Substitutions in a minibinder against a Zeaxanthinibacter receiver domain

The starting design is a 93-residue minibinder that lays its fourth strand alongside a strand of its target, a response regulator receiver domain-containing protein from Zeaxanthinibacter. Nothing here comes from a binding experiment: both the structures and the outcomes are computed.

Target sequence: MVRQPLFIGLTDDDPDDREIFEDALAQIRPQSELITFKHGGELLDYLEEPPEVLPDILFLDLNMPAISGKQCLEDIRSRQEFDKMIIAIYSTSTAQDHISETFKLGANLYINKPNSFHQLIEILKKILVTDWQQHAEQVNRQNFVFKV

Starting binder: MSKKIELTLEDLGKTIEVEYSPYEEEGEILPTVSLIIKIERFMIIFVIDIDSDSDDLEDNIDKVLEAVRAKLNEIEELKDVDIEEIKEKLLAQ

Predicted structure:
Amino acid sequence: MVRQPLFIGLTDDDPDDREIFEDALAQIRPQSELITFKHGGELLDYLEEPPEVLPDILFLDLNMPAISGKQCLEDIRSRQEFDKMIIAIYSTSTAQDHISETFKLGANLYINKPNSFHQLIEILKKILVTDWQQHAEQVNRQNFVFKV
Amino acid sequence: MSKKIELTLEDLGKTIEVEYSPYEEEGEILPTVSLIIKIERFMIIFVIDIDSDSDDLEDNIDKVLEAVRAKLNEIEELKDVDIEEIKEKLLAQ
């Protein structure tokens, strides 16, 4: 049986951002599953109790208190069991140092957070049109082919 | 309708997609430009609001180009991208 639901993770400390993301996802991919994390510690605790199924793609905010998104990215990419999980940095920052550093640490996408629901829908359509479950099985840690 | 262009840069594995999306919902005009940059196996995505009371590209082209230039200038590898080529391709659609 083909695994149909796309499994998406979102780590973001802003409850409004989490709600808007959930609403947008329900509109464009209502069959998908979403798990949210309020901060980096919650995300890392979840991954330490290894889930039976990893998210196909994890959206990861950089600017979180205590454990930053960069620290989460670095920790996740230090463990080979997570190599197939697509990590999309999801940040208000556009600083070159953040973009370059997260690429070097093994992020697959860098997404500037949208300012509106309409913009979020457009971003998610561009990213999630592809069957990420099939795509993730073909991607290794440092190579990613994405068609929008 | 949106207008989308793509540039393939002479440097290996680099493409830039620019899409202008006029948009109106419930009387509010909210045009955006999306800028997608693919460098090898890495993709960078910006979606930028255009502050305007018109959703016509020709009315907004200078604001669109300013927004795109600002983001490209933040990335050292992309500072030399020909903004006039982007303008010409967008307006030709």

Binder M43 and I45 pair their backbones with target N108, Y110 and N112. On one side of this pairing, binder F42 and I44 lie against target I99 and Y110, with F42 also reaching F103. On the other, binder I45 meets target I111 and I127, and binder V47 meets Q119 and I123. Around the edges, binder E17 and E19 form salt bridges with target K126, and binder E74 hydrogen bonds to target T94. Each design is made from, and compared with, the best one so far, which I call the template. All substitutions are in the binder.

I44T is predicted to diminish binding. The isoleucine on strand 4 touches target I99 and Y110, while threonine keeps only Y110. A shorter, more polar side chain probably covers this hydrophobic patch less well, and a new contact between binder I36 and target V148 does not make up for it.

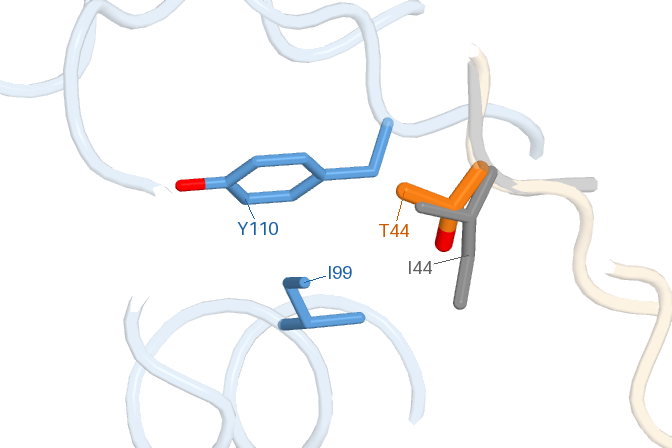
I44T beside target I99 and Y110, with the old side chain in gray, the new one in orange and target residues in blue. These views use one predicted model apiece and draw its polar contacts as dashes; the discussion ignores those that don't recur across predictions.

With F42W and E74Y together, computed binding goes down. The model finds no reliable placement for the binder, so there are no new contacts to read. Tryptophan may be awkward where phenylalanine lay among target I99, F103 and Y110, or tyrosine may be a poor replacement for the glutamate bonded to target T94.

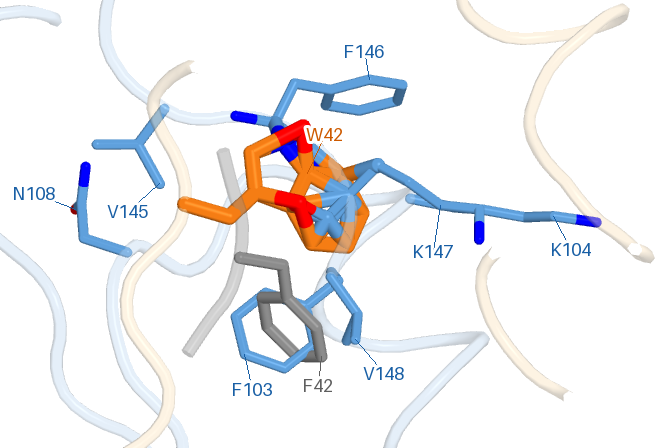
F42W with target F103, K104, N108 and V145 through V148.

The combination of I36A and F42I is predicted to be harmful. Here too the binding mode is uncertain. Alanine offers little to rest against the long side chain of target K126, as I36 does, and isoleucine lacks the flat ring that F42 spreads over the area around target F103. Either could be responsible.

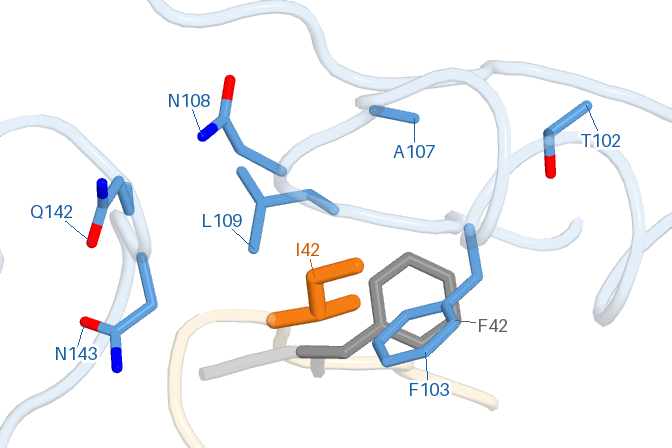
F42I with nearby target residues, including F103, A107, N108 and L109.

Computed binding drops sharply for F42P with I45F, and the complex has no dependable arrangement. Proline removes the ring and constrains the backbone just before the paired strand, while phenylalanine adds bulk where I45 meets target I111 and I127. The design cannot separate these effects.

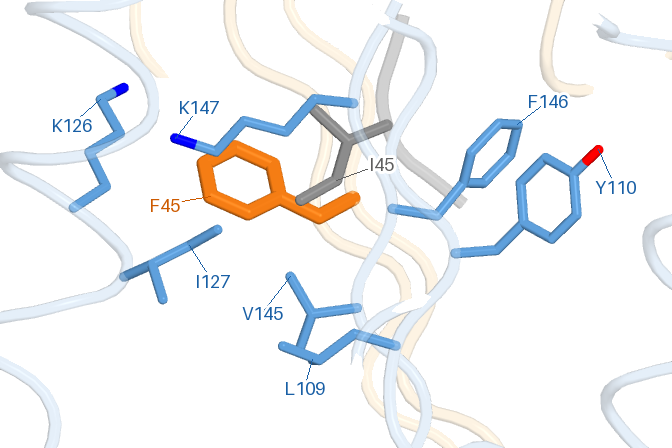
I45F with nearby target residues, including L109, Y110, K126 and I127.

F42N plus M43L is predicted to be harmless, with no real gain either. Asparagine gives up most of the phenylalanine's contacts, but still touches target F103 and hydrogen bonds to the backbone of target A107. Leucine stays on target L109, adds F146 and V148, and keeps the backbone bond to Y110 while losing the one to N108. Gains and losses may cancel, and a ring at 42 is apparently dispensable in this setting. The starting design remains the template.

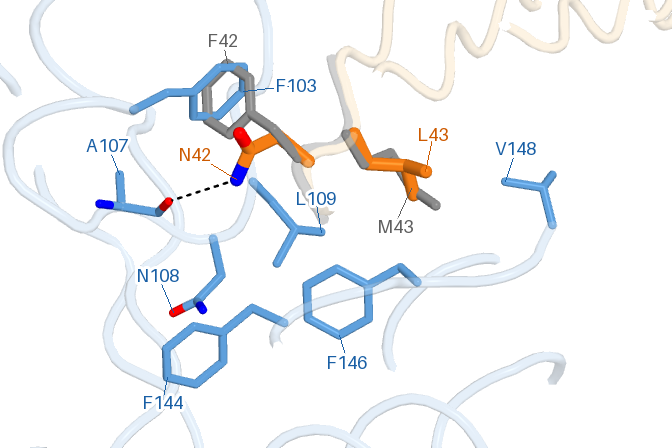
F42N and M43L with nearby target residues, including F103, A107, L109, F146 and V148.

F42L with I45W is predicted to diminish binding greatly. No trustworthy complex emerges. Tryptophan may be too large for the space I45 fills beside target I111 and I127, which could push the paired strands apart, although the leucine at 42 may contribute as well.

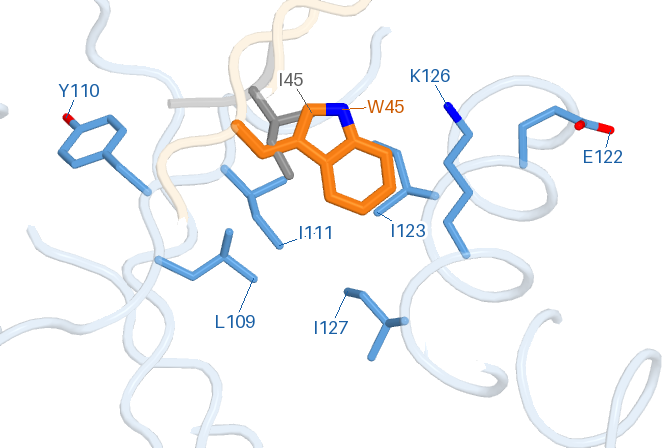
I45W with nearby target residues, including I111, I123, K126 and I127.

For M43D and I45P, computed binding goes far down. Both original residues pair with the target's strand, and the variant cannot be placed with confidence. Proline has no backbone NH to donate, and aspartate puts a charge where methionine lay against target L109, so both are plausible causes.

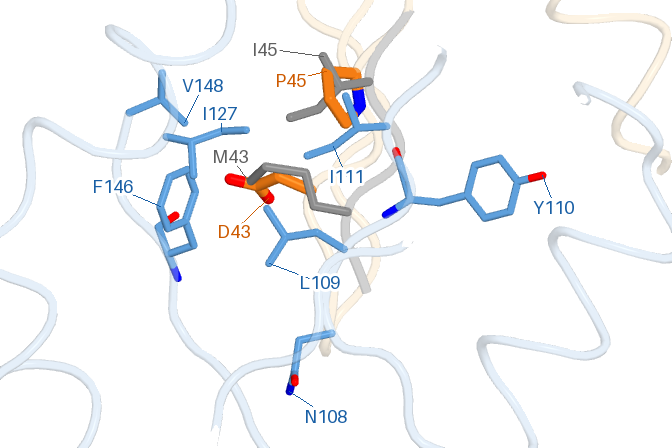
M43D and I45P laid onto the template's pose, with target residues including N108, L109, Y110, I111 and I127.

I39Q together with I45L is predicted to boost binding. Loop position 39 has no consistent target contact before or after. Leucine keeps the backbone bonds to target Y110 and N112, and its side chain shifts from I111 and I127 to I123, K126 and I127. Branching farther from the backbone may suit that helix face, though the gain belongs to the pair. Elsewhere, binder L30 engages target H118 and binder K71 bonds to target N112, while the salt bridge from binder E17 drops out. This becomes the template.

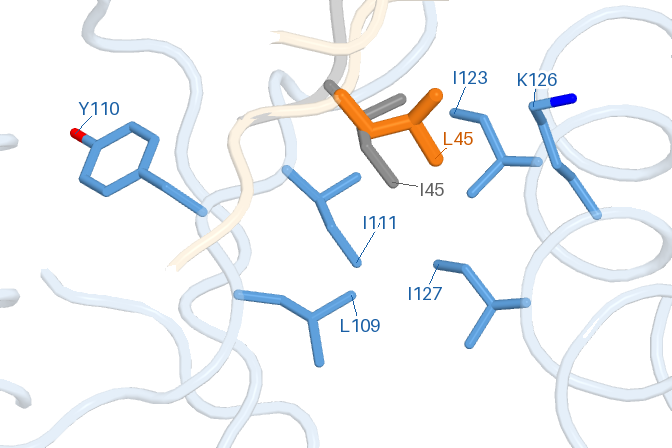
I45L with target L109, Y110, I111, I123, K126 and I127.

E40Q leaves computed binding about where it was. The loop glutamate only grazes target F103 and F144, and glutamine just brushes V145 and F146. A charge this peripheral seems to matter little, and the substitution is not kept.

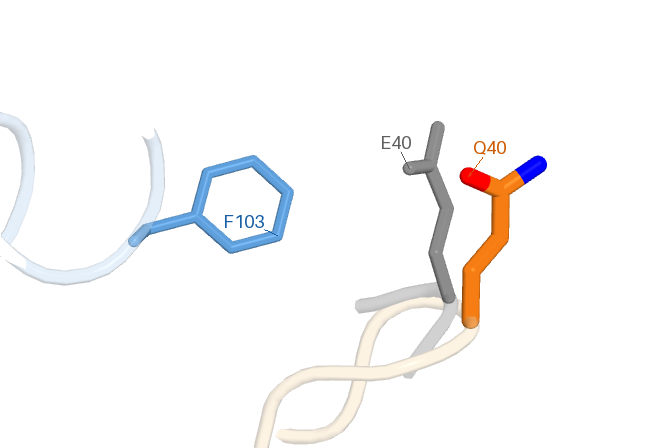
E40Q near target F103.

The design carrying L30E and L45F is predicted to diminish binding. Glutamate retains the backbone hydrogen bond to target H118 but loses the leucine's packing against it. Phenylalanine preserves the strand pairing and the contact with target I127, yet trades I123 and K126 for L109 and I111. A ring can therefore fit at 45, and the loss could come from its shifted packing, from position 30, or from both.

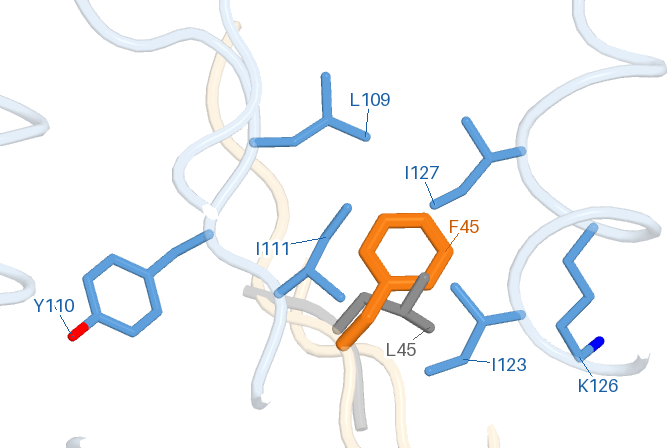
L45F with target L109, Y110, I111, I123, K126 and I127.

On its own, E74L is predicted to be very harmful. The glutamate on helix 1 hydrogen bonds to target T94, which a leucine side chain cannot do, and the binder no longer settles into a credible position. This suggests that the spot prefers a polar partner, although an effect on the binder's own helix is possible too.

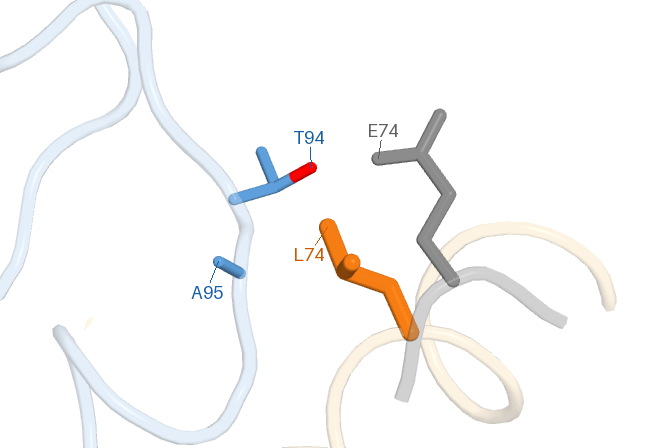
E74L laid onto the template's pose, with target T94 and A95.

Computed binding goes up with F42G and E74N. Asparagine keeps the hydrogen bond to target T94 without the charge. Glycine abandons the broad contacts of F42 and only skims target F103 and N108, while binder I44 now reaches F103. Glycine may let the loop turn more easily, but the contacts do not clearly explain the gain, and neither substitution is tested alone. Both go into the template.

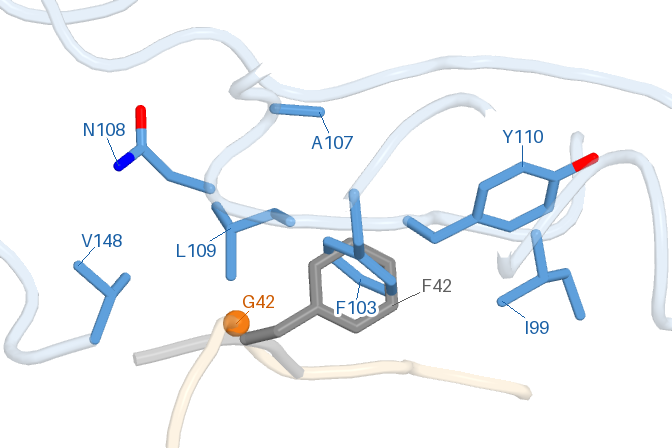
F42G with nearby target residues, including I99, F103, N108 and Y110.

L45D with F46V is predicted to diminish binding severely. The model cannot settle on a complex. Aspartate brings a charge to the place where leucine meets target I111, I123 and I127, and burying it would be costly. Valine also offers much less surface than F46 to target T94 and N112, so both may hurt.

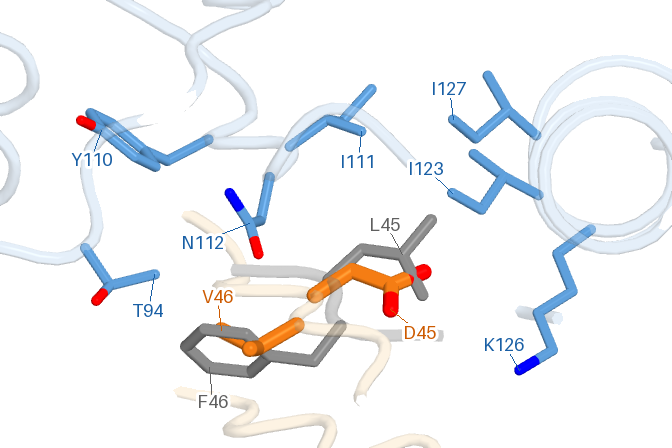
L45D and F46V with nearby target residues, including T94, N112, I111, I123 and I127.

M43F is predicted to be harmless but no help. Like methionine, phenylalanine bonds through its backbone to target N108 and Y110 and rests against L109 and F146. Either hydrophobic side chain seems able to do this job, and the template keeps M43.

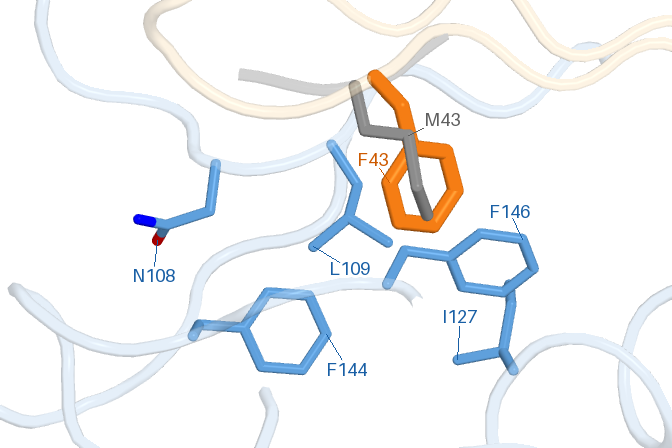
M43F with target N108, L109, I127, F144 and F146.

The single substitution I75F is predicted to be helpful. Isoleucine in this loop hardly reaches target Q96, whereas phenylalanine lies against both Q96 and I99, and binder E77 gains a hydrogen bond to Q96. The longer, flatter side chain probably extends the hydrophobic cover that binder I44 gives to I99. F75 is carried forward.

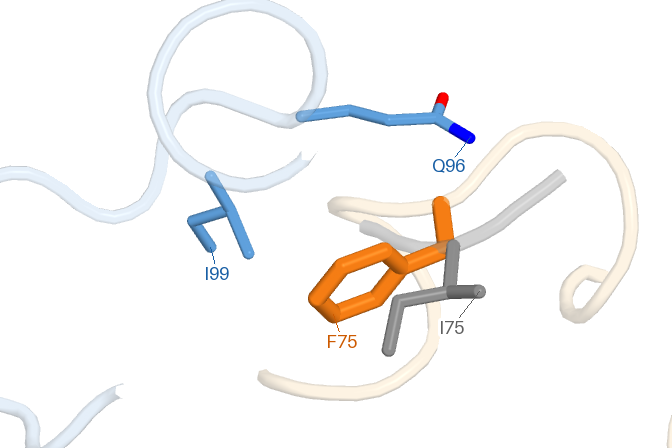
I75F with target Q96 and I99.

When G42M is combined with E77I, computed binding goes down. Methionine makes contacts that glycine could not, settling against target F103, F144 and F146. Isoleucine touches target V148 but loses the glutamate's hydrogen bond to Q96, and binder D49 loses its bond to target S116. The lost polar contacts or a less flexible loop may outweigh the added packing.

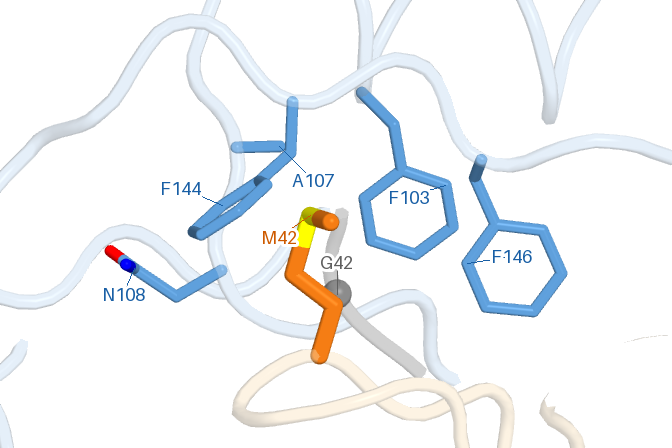
G42M with target F103, A107, N108, F144 and F146.

K38I makes essentially no difference to computed binding. Neither side chain on strand 3 holds a lasting contact with the target, which fits the result, and a new contact between binder M43 and target F144 brings no evident benefit. The template is unchanged.

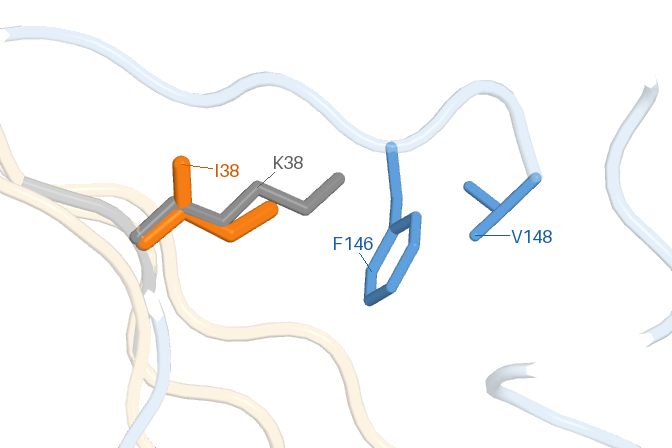
K38I with target F146 and V148.

The best design overall is the template carrying I39Q, F42G, I45L, E74N and I75F. It is predicted to bind far better than the starting design, and its interface is modelled with confidence.

Final binder: MSKKIELTLEDLGKTIEVEYSPYEEEGEILPTVSLIIKQERGMILFVIDIDSDSDDLEDNIDKVLEAVRAKLNNFEELKDVDIEEIKEKLLAQ

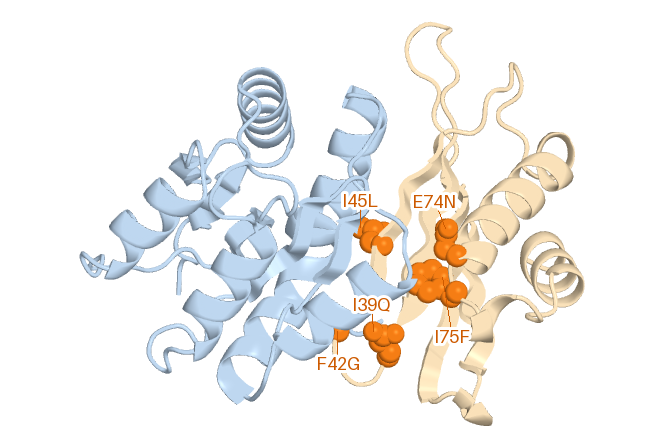
The whole final complex, with the target in pale blue, the binder in pale orange and side chains that differ from the start as orange spheres.

For this target, the predictions favor a binder strand that pairs with target N108, Y110 and N112 through positions 43 and 45 and has hydrophobic side chains on both faces. Position 45 does best in designs with leucine against target I123 and I127, while 43 accepts methionine or phenylalanine over L109. Isoleucine at 44 and phenylalanine at 75 together cover target I99. Binder F46 and V47 also sit in this core, but neither is varied alone.

At the rim, the predictions favor a polar residue at 74 beside target T94, such as glutamate or asparagine, although in the final model N74 rests against T94 without a clear hydrogen bond. The best design also has binder E77 bonded to target Q96, D49 bonded to S116 and Q119, L30 against H118, and both E17 and E19 forming salt bridges with K126. Position 42 needs no large side chain, and 38 and 40 tolerate the substitutions tried.

The clearest things to avoid are threonine at 44 and leucine at 74, each predicted to be harmful by itself. Proline or aspartate in the paired strand and aromatic rings at 45 also look unfavorable, though that evidence comes only from designs with a second substitution.